# Fitting a nanobody to the helices of a PTS IIA subunit

A glycine, unusual in the middle of a helix, lies at the centre of this site on PTS lactose/cellobiose transporter subunit IIA. Having no side chain, it leaves the helix backbone open to an approaching binder.

The target sequence: MNNLEEICMQLITFAGSAKSSYIEAMTQARYGELDRARDLISKGKDAYSKCHEIHQQMFTENFNLDESMKTILLVHAEDQMMASETICILAEEIIKSYERIINLENKGES

The starting nanobody (VHH): QVQLQESGGGLVQAGGSLRLSCAASGSDGKFEGMGWYRQAPGKQREFVAISHLGRLVYAGSVKGRFTISRDNAKNTVYLQMNSLEPEDTAVYYCNVMVRGLAYWGQGTQVTVSA

Structure prediction before any mutation:
């Protein structure tokens, strides 16, 4: 059984990896690379699914929490997971917005 | 943007030692976390060790054998691996965190022969 610190570091790491992919997706969409942007969203969701697996492990195991330090690390892990979910939702909306912008630019060029 | 340069992998006999290095660049923020994961063939990538916000965290399987350290002036993290066992054979990936984002190196192969 992994200790709680290991689990929290893994949650933070894979949530951060998902966020990195979502942010790069928005950058690619800004440059008109919509298919690559969508691939990066999918990559981020794959990384986030690892967070989900690990996070579920916390609720099926009995951990003895040290309320001071381990509580702070757990709160940080939870806030990074929530941030990752929020950034995914926003990244998908940004991609839709760039698709509309690209379509308007193409009409303007014709 | 963040670029990672890993080195130090190789072939070693059981009981031997290796030292991995990873130099990070390309961020104007400080690296809050620097560490290592590993992936053996056919297995999932697993946590090894990290220095995060001034704390050192080790996987139970490497505790006492591996030591993580960093040189903040060079943005470089090191993994000293002692008492290597064949089960430590894997691709070792550098992992860094900056402003809540995580980035991965290309990996360096470590092979421990019996």
């Amino acid at each position: 059984m992994n200790n709680l610190e290991e689990i929290c570091m893994q949650l933070i790491t894979f949530a951060g990896s998902a966020k990195s992919s979502y942010i790069e997706a928005m950058t690619q969409a800004r440059y008109g690379e919509l298919d690559r942007a969508r691939d990066l969203i999918s990559k981020g969701k794959d990384a986030y699914s690892k967070c989900h697996e690990i996070h579920q492990q916390m609720f099926t195991e009995n951990f003895n929490l040290d309320e001071s330090m381990k509580t702070i690390l757990l709160v940080h892990a939870e806030d990074q997971m929530m941030a990752s979910e929020t950034i995914c939702i926003l990244a998908e909306e940004i991609i839709k917005s760039y698709e509309r912008i690209i379509n308007l630019e193409n009409k303007g060029e014709s | 943007q963040v670029q990672l340069q890993e080195s130090g992998g190789g072939l070693v006999q059981a009981g031997g030692s290796l030292r991995l290095s990873c130099a990070a660049s390309g961020s104007d923020g400080k690296f809050e976390g620097m560490g290592w994961y590993r992936q053996a063939p056919g297995k999932q990538r697993e946590f090894v060790a990290i220095s995060h916000l001034g704390r050192l965290v080790y996987a139970g399987s490497v505790k006492g054998r591996f030591t993580i350290s960093r040189d903040n002036a060079k943005n470089t993290v090191y993994l000293q691996m002692n008492s290597l066992e064949p089960e430590d054979t894997a691709v070792y990936y550098c992992n860094v965190m900056v402003r809540g984002l995580a980035y991965w190196g290309q990996g360096t192969q470590v092979t421990v022969s019996a």

Every structure here is a model, and every effect on binding comes from a calculation on the interface rather than a measurement. Numbering is sequential along each chain, with no antibody scheme.

At the start, the binder's CDR3 residue Ala102 forms a backbone-to-backbone hydrogen bond with that glycine, target Gly16. The binder's framework residues Tyr37, Phe47 and Trp104 together cover target Glu6, Gln10, Thr13 and Phe14, while CDR2 gathers around target Met9. Each design changes the best binder so far, called the incumbent, and is compared with it.

## 1. p.Ile50Phe/p.Tyr58Glu/p.Leu101Gln

In CDR2, Ile50 rests on target Met9 and Tyr58 grazes target Asn3 and Glu6. In CDR3, Leu101 lies across target Lys19, Ser20 and Ile23. Computed binding goes down, and the starting nanobody remains the incumbent. No reliable pose emerges. Polar glutamine may suit the hydrocarbon of target Ile23 poorly, but any of the changes could be responsible.

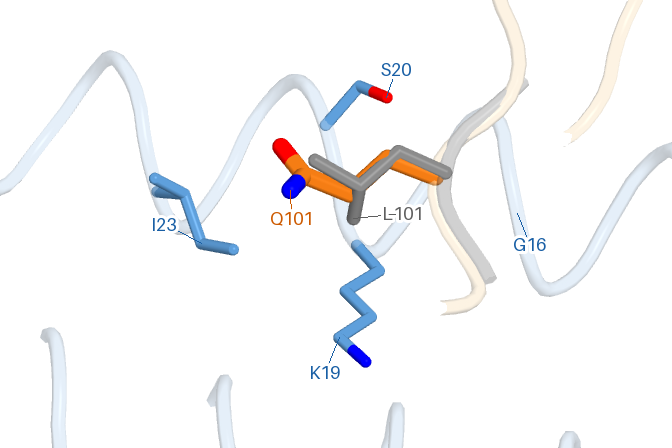
The change p.Leu101Gln, with the old side chain gray, the new one orange, and target Gly16, Lys19, Ser20 and Ile23 blue. Dashes in these pictures mark polar contacts in a single prediction; some don't hold up in repeat predictions, and the text doesn't count them.

## 2. p.Arg55Thr/p.Asn95Gly/p.Leu101His

The binder's Arg55, in CDR2, forms a salt bridge with target Glu5. In CDR3, Asn95 brushes target Thr13 and Leu101 covers the patch around target Ile23. This design is expected to be a much weaker binder, and its placement is uncertain. Threonine cannot replace arginine's charge, and histidine probably makes a poorer nonpolar cover than leucine.

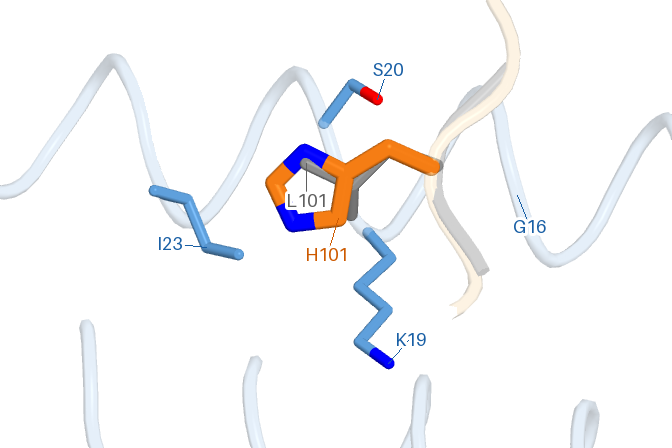
The change p.Leu101His beside target Gly16, Lys19, Ser20 and Ile23.

## 3. p.Gly100Asn/p.Leu101Ile

These CDR3 neighbours both meet target Lys19, Gly100 through a backbone hydrogen bond and Leu101 through packing. Computed binding falls. There is no dependable pose to inspect. Isoleucine is just as hydrophobic as leucine but branches nearer the backbone, so shape may matter here, unless the asparagine is to blame.

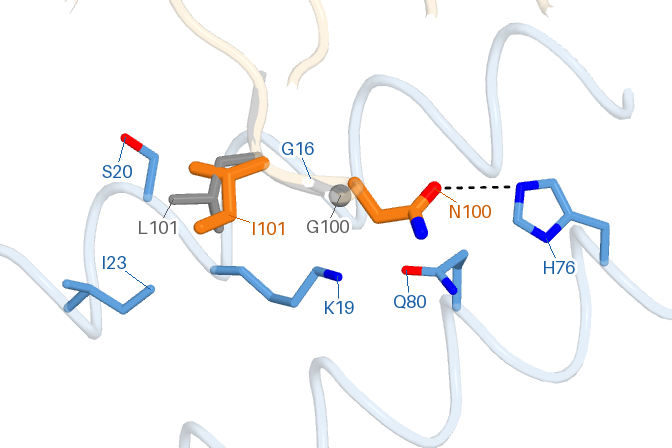
The changes p.Gly100Asn/p.Leu101Ile with target Lys19, Ile23, His76 and Gln80.

## 4. p.Gly100Ile/p.Leu101Tyr/p.Ala102Val

Binder Gly100 and Leu101 hold target Lys19, while Ala102 nestles against target Gly16 and Ser17, its backbone bonding to target Gly16 and Ser20. Computed binding drops sharply. The complex cannot be modelled with confidence. Three larger side chains in a row plausibly keep the loop from lying close to the helix.

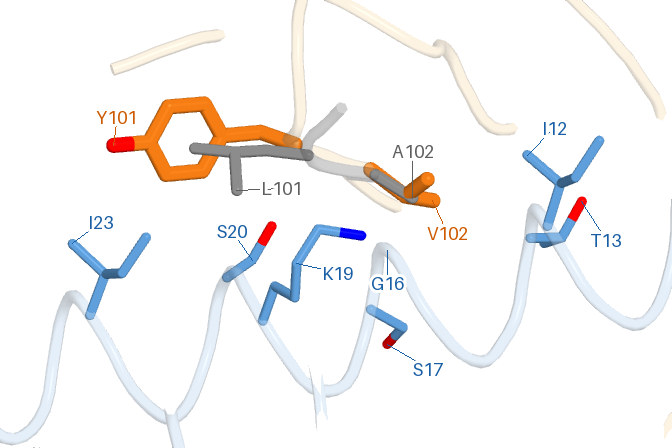
The changes p.Leu101Tyr/p.Ala102Val along target Thr13, Gly16, Ser17, Ser20 and Ile23.

## 5. p.Ile50Pro/p.Tyr103Lys

Binder Ile50 contacts target Met9, and Tyr103 in CDR3 only skims target Ser20. A far weaker binder is expected, with no trustworthy pose. Proline lacks a backbone amide hydrogen and may disturb the strand leading into CDR2, though the lysine's share is unknown.

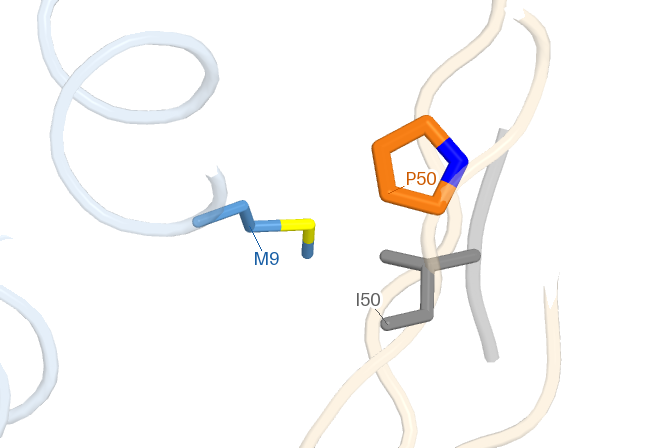
The change p.Ile50Pro next to target Met9.

## 6. p.Ile50Trp/p.Arg55Thr/p.Ala102Met

Binder Ile50 sits on target Met9, Arg55 pairs with target Glu5, and Ala102 lies over target Gly16. Computed binding goes down steeply, so the starting nanobody stays. The new contacts cannot be read reliably. Extra bulk at two packed positions, together with the missing positive charge, is a plausible cause.

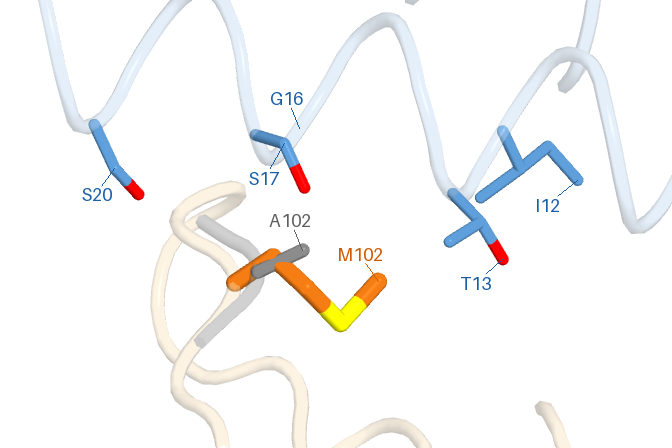
The change p.Ala102Met among target Ile12, Thr13, Gly16, Ser17 and Ser20.

## 7. p.His52Glu/p.Ala59Arg/p.Gly100Glu

In CDR2, His52 leans on target Met9 and Ala59 just reaches target Glu6. Binder Gly100 offers only its backbone bond to target Lys19. Computed binding goes up, and this design becomes the incumbent.

Glu100 keeps the backbone bond, adds a hydrogen bond to target His76 and packs against target Gln80. Binder Ala102 also gains contact with target Thr13, whereas Glu52 and Arg59 touch the target only lightly. The likeliest source of the gain is glutamate carrying a hydrogen bond acceptor across to a second target helix, although this design does not isolate it.

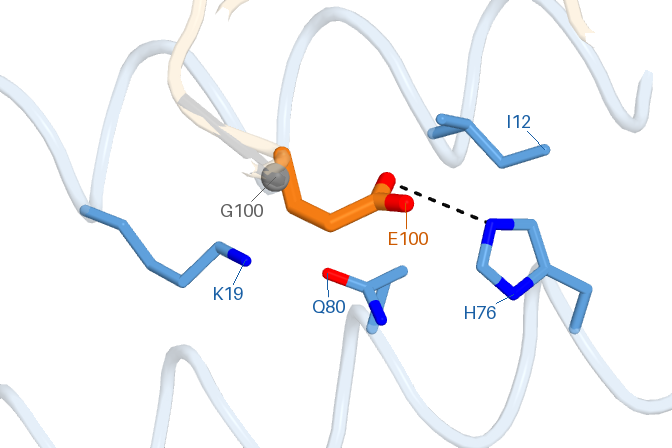
The change p.Gly100Glu with target Ile12, Lys19, His76 and Gln80.

## 8. p.Leu53Tyr/p.Tyr58Asp

Both CDR2 residues are peripheral, Leu53 grazing target His76 and Tyr58 grazing target Glu6. The result is expected to be a weaker binder. Tyr53 packs against target His76 and hydrogen-bonds to it, so the added contacts do not explain the loss. Asp58 may be repelled by the like charge of target Glu6.

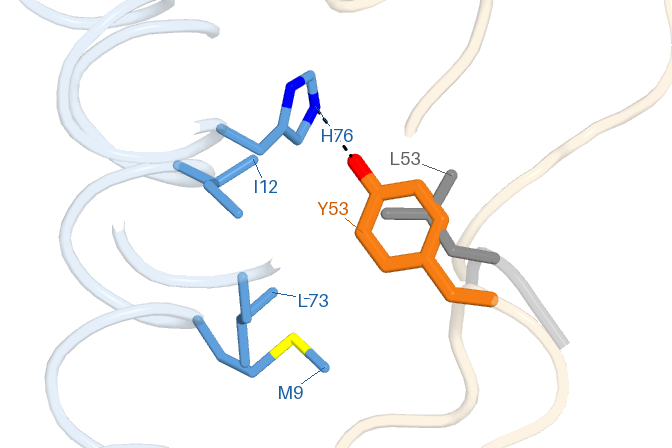
The change p.Leu53Tyr near target Met9, Ile12, Leu73 and His76.

## 9. p.Glu100Asp/p.Leu101Pro

Binder Glu100 links target Lys19, His76 and Gln80, and Leu101 covers target Lys19, Ser20 and Ile23. Computed binding falls a long way, and the pose is unresolved. Aspartate keeps the charge but may be too short to reach target His76, while proline could bend the loop away from its backbone bonds.

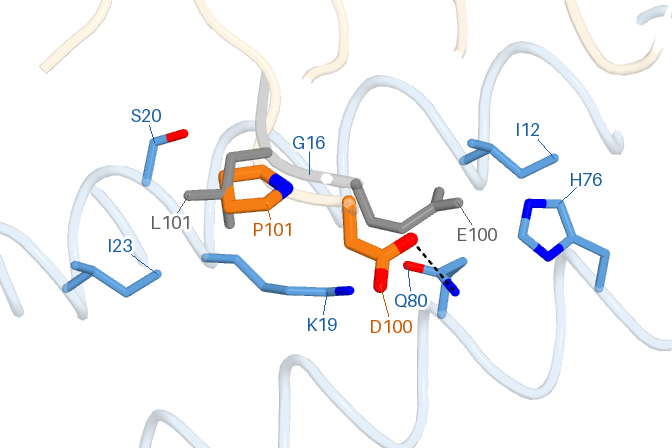
The changes p.Glu100Asp/p.Leu101Pro with target Lys19, Ser20, Ile23, His76 and Gln80.

## 10. p.Gly29Phe/p.Asn95Thr

Gly29 in CDR1 has no lasting contact with the target, and binder Asn95 lightly touches target Thr13. This is expected to be a stronger binder, and both changes carry forward. Phe29 remains off the interface and Thr95 remains marginal, so contacts do not account for the gain. Threonine's preference for strands might steady the base of CDR3.

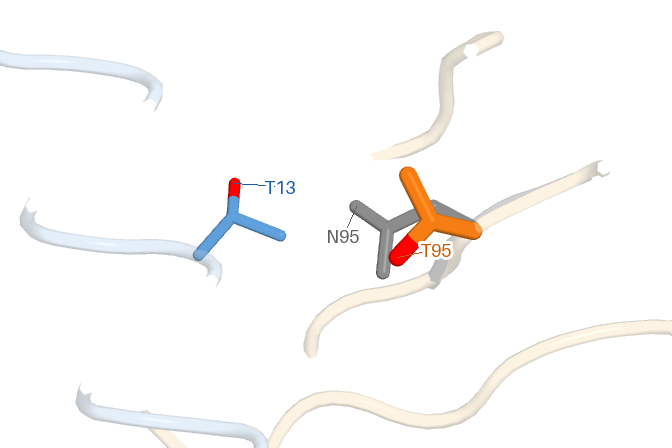
The change p.Asn95Thr beside target Thr13.

## 11. p.Val57Tyr/p.Met97Tyr/p.Tyr103Ser

Val57 in CDR2 fits against target Glu5, Glu6 and Met9. In the incumbent's CDR3, Met97 skims target Ile12 and Thr13, and Tyr103 rests on target Ser20. Computed binding goes down markedly.

Tyr57 trades target Glu6 for Leu73, Tyr97 packs against target Ile12 and bonds to Gln80, and Ser103 loses touch. The hydrogen bond from binder Glu100 to target His76 also disappears, suggesting that the new rings make their contacts at the expense of better ones.

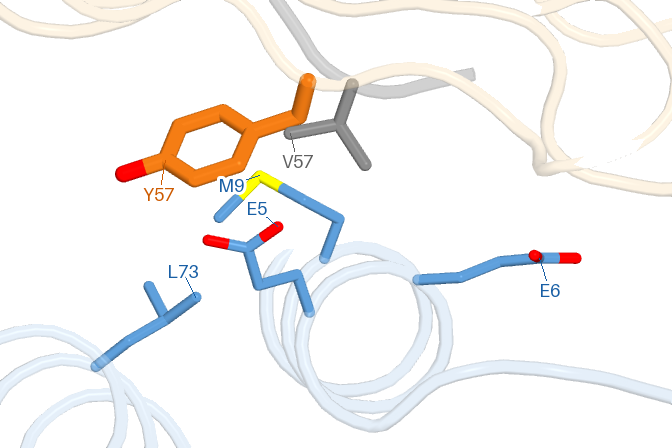
The change p.Val57Tyr among target Glu5, Glu6, Met9 and Leu73.

## 12. p.Glu52Ile/p.Val57Phe/p.Ala102Asp

Binder Glu52 brushes target Met9, Val57 packs beside it, and Ala102 is tucked against target Thr13, Gly16 and Ser17. The design is expected to bind much more weakly, and no convincing pose is found. Burying aspartate's charge against the helix would probably be costly, and phenylalanine may crowd the space valine fills.

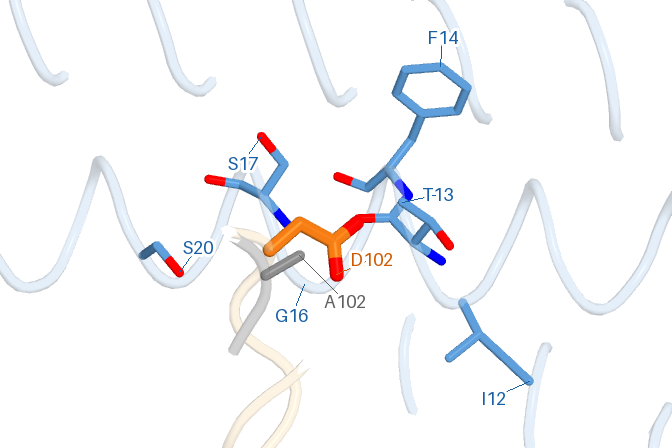
The change p.Ala102Asp, laid onto the incumbent's pose, with target Thr13, Gly16, Ser17 and Ser20.

## 13. p.Arg55Lys/p.Tyr58Phe/p.Met97Gly

In this incumbent, Arg55 lies against target Met9, Tyr58 grazes target Glu6, and Met97 skims target Ile12 and Thr13. Computed binding drops heavily.

Lys55 makes a salt bridge with target Glu5, Phe58 stays peripheral, and Gly97 has no stable contact. Binder Glu100 switches its hydrogen bond from target His76 to Gln80, and binder Ala102 leaves target Thr13. Methionine may therefore support CDR3 more than its light contacts suggest.

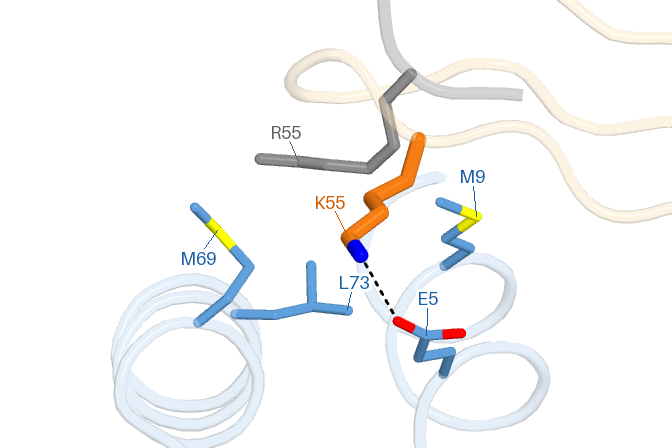
The change p.Arg55Lys with target Glu5, Met9, Met69 and Leu73.

## 14. p.Met97Tyr/p.Glu100His/p.Ala102Val

Within CDR3, Met97 lies near target Ile12, Glu100 bonds to target His76, and Ala102 covers target Gly16. A much weaker binder is expected. Tyr97 packs against target Ile12 and Val102 keeps alanine's contacts, but His100 makes no bond to target His76. That is the visible loss, though strain from the larger residues at 97 and 102 could contribute.

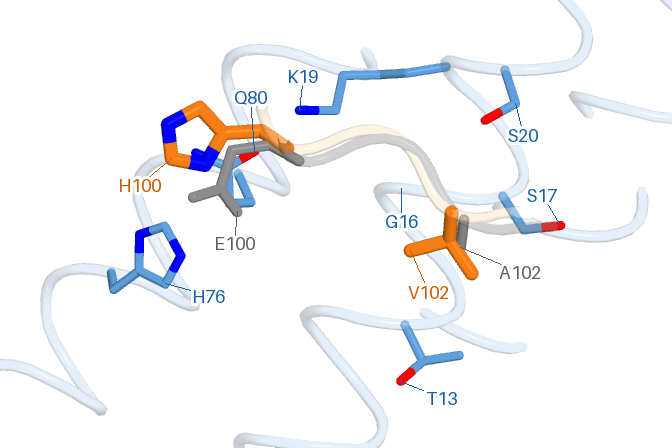
The changes p.Glu100His/p.Ala102Val with target Thr13, Gly16, Lys19, His76 and Gln80.

## 15. p.Glu52Thr/p.Arg59Val/p.Glu100Leu

Binder Glu52 and Arg59 make glancing contacts with target Met9 and Glu6 respectively, while Glu100 engages target Lys19, His76 and Gln80. Computed binding declines. Thr52 settles on target Met9 as binder Arg55 leaves it, and Val59 stays marginal. Leu100 retains target Lys19 and Gln80, but its side chain cannot hydrogen-bond, again hinting that packing alone does not replace the link to target His76.

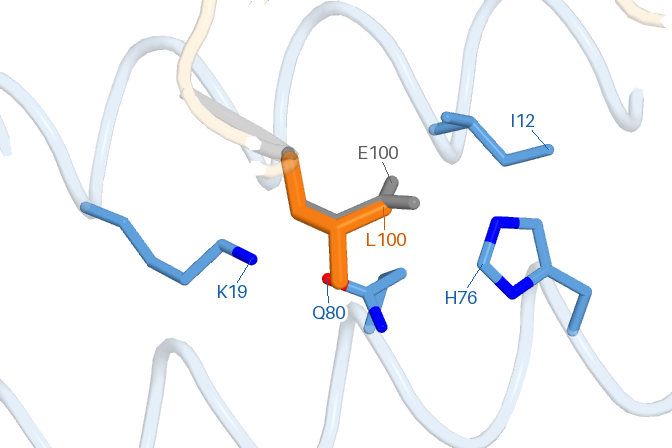
The change p.Glu100Leu near target Ile12, Lys19, His76 and Gln80.

## 16. p.Asp28Thr/p.Leu53Pro/p.Arg59Lys

Neither Asp28 in CDR1 nor Leu53 in CDR2 now touches the target consistently, and binder Arg59 only brushes target Glu6. Computed binding rises, making this the incumbent. The replacements are just as peripheral, but binder Arg55 moves its packing from target Met9 to Leu73. Proline may hold CDR2 in a useful shape, although the contacts give no clear explanation.

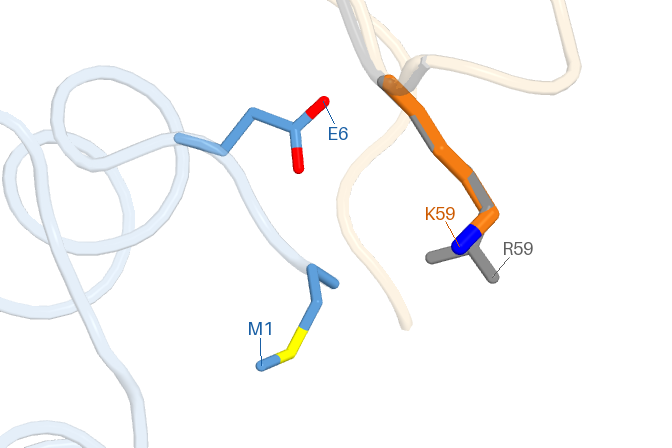
The change p.Arg59Lys beside target Met1 and Glu6.

## 17. p.Ile50Thr/p.Glu100Gln/p.Leu101Gln

Binder Ile50 meets target Met9, Glu100 holds target Lys19, His76 and Gln80, and Leu101 lies on target Lys19 and Ile23. This design is expected to be a far weaker binder. Neither glutamine keeps a steady contact, and Thr50 turns up against target Tyr31, outside the original site. Removing two hydrophobic side chains and a charge apparently displaces the modelled binder.

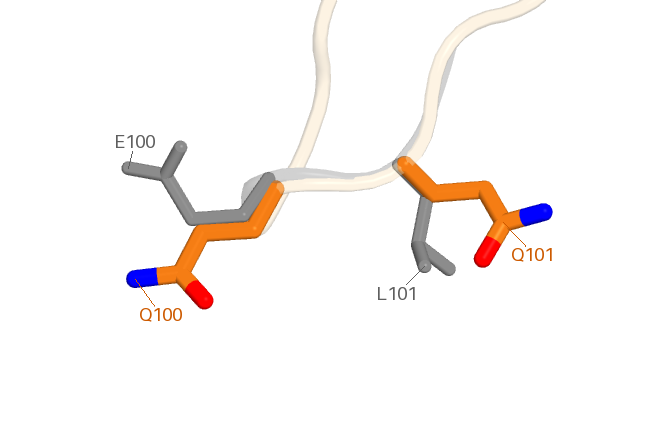
The changes p.Glu100Gln/p.Leu101Gln, with the old binder laid onto the new pose and no target residues drawn.

## 18. p.Ile50Leu/p.Tyr103Val

Binder Ile50 presses on target Met9, and Tyr103 lies at the edge of target Ser20. Computed binding goes down. Leu50 still reaches target Met9, while Val103 has no regular partner. Either isoleucine's branching suits this strand better, or the tyrosine does more than its light contact implies.

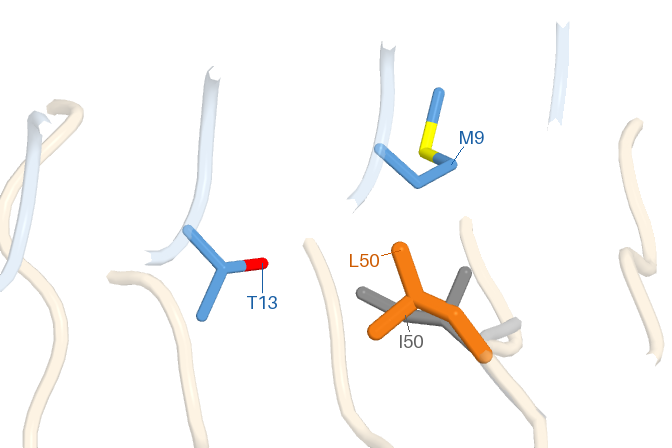
The change p.Ile50Leu with target Met9 and Thr13.

## 19. p.Ile50Leu/p.Arg55Tyr/p.Lys59Pro

In CDR2, Ile50 contacts target Met9, Arg55 forms a salt bridge with target Glu5 and lies along target Leu73, and Lys59 grazes target Glu6. A weaker binder is expected, so the incumbent stands.

Leu50 adds target Gln10, and Pro59 stays peripheral. Tyr55 packs against target Met9, Met69 and Leu73 and bonds to the backbone of Met69. These gains may fail to offset the lost salt bridge, or the leucine and proline may carry costs of their own.

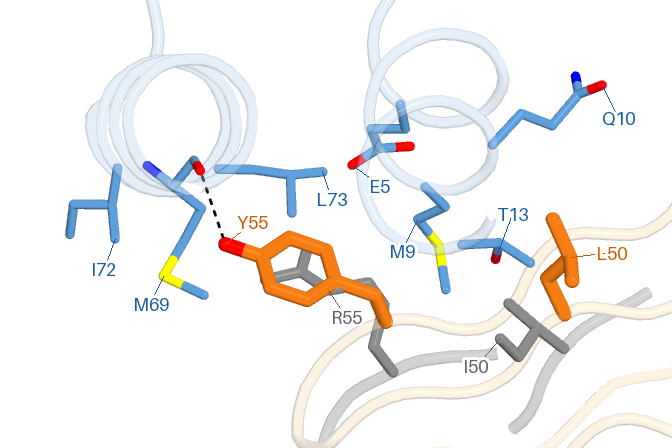
The changes p.Ile50Leu/p.Arg55Tyr among target Glu5, Met9, Gln10, Met69 and Leu73.

## The overall best and what the predictions favor

Design 16 is the overall best, with a confidently modelled interface, and is expected to be a much stronger binder than the start. From designs 7, 10 and 16 it carries p.Asp28Thr/p.Gly29Phe/p.His52Glu/p.Leu53Pro/p.Ala59Lys/p.Asn95Thr/p.Gly100Glu.

Its sequence: QVQLQESGGGLVQAGGSLRLSCAASGSTFKFEGMGWYRQAPGKQREFVAISEPGRLVYKGSVKGRFTISRDNAKNTVYLQMNSLEPEDTAVYYCTVMVRELAYWGQGTQVTVSA

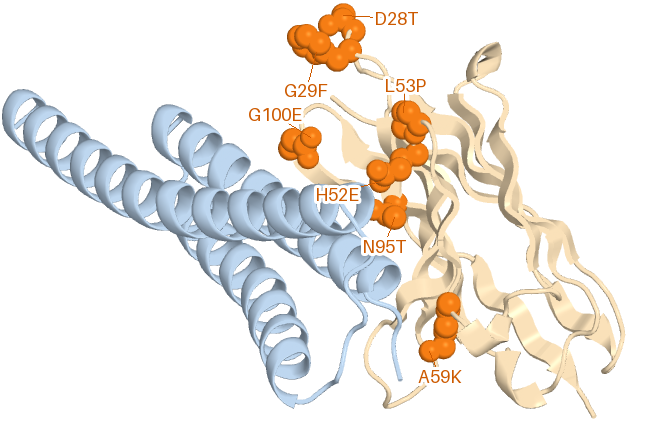
The whole final complex, with the target pale blue, the binder pale orange, and side chains that differ from the start as orange spheres.

Because the changes come in groups, preferences at single positions are inferences. In CDR3, the predictions favor glutamate at 100 to reach target His76 and Gln80, leucine at 101 to cover target Lys19 and Ile23, and a small alanine at 102 over target Gly16. In CDR2, they favor the branched hydrophobic Ile50 and Val57 around target Met9, with Arg55 opposite target Glu5. The binder's aromatic Tyr37, Phe47 and Trp104 cover the helix between those loops, and its Gln44 bonds to target Lys50, though none of these is varied.

The predictions disfavor bulk or charge at binder position 102, polar residues at 101, aromatic rings at 50 and 57, replacing Met97, and proline at 50 or 101. They also favor preserving the hydrogen bond from binder Glu100 to target His76 over collecting extra contacts elsewhere.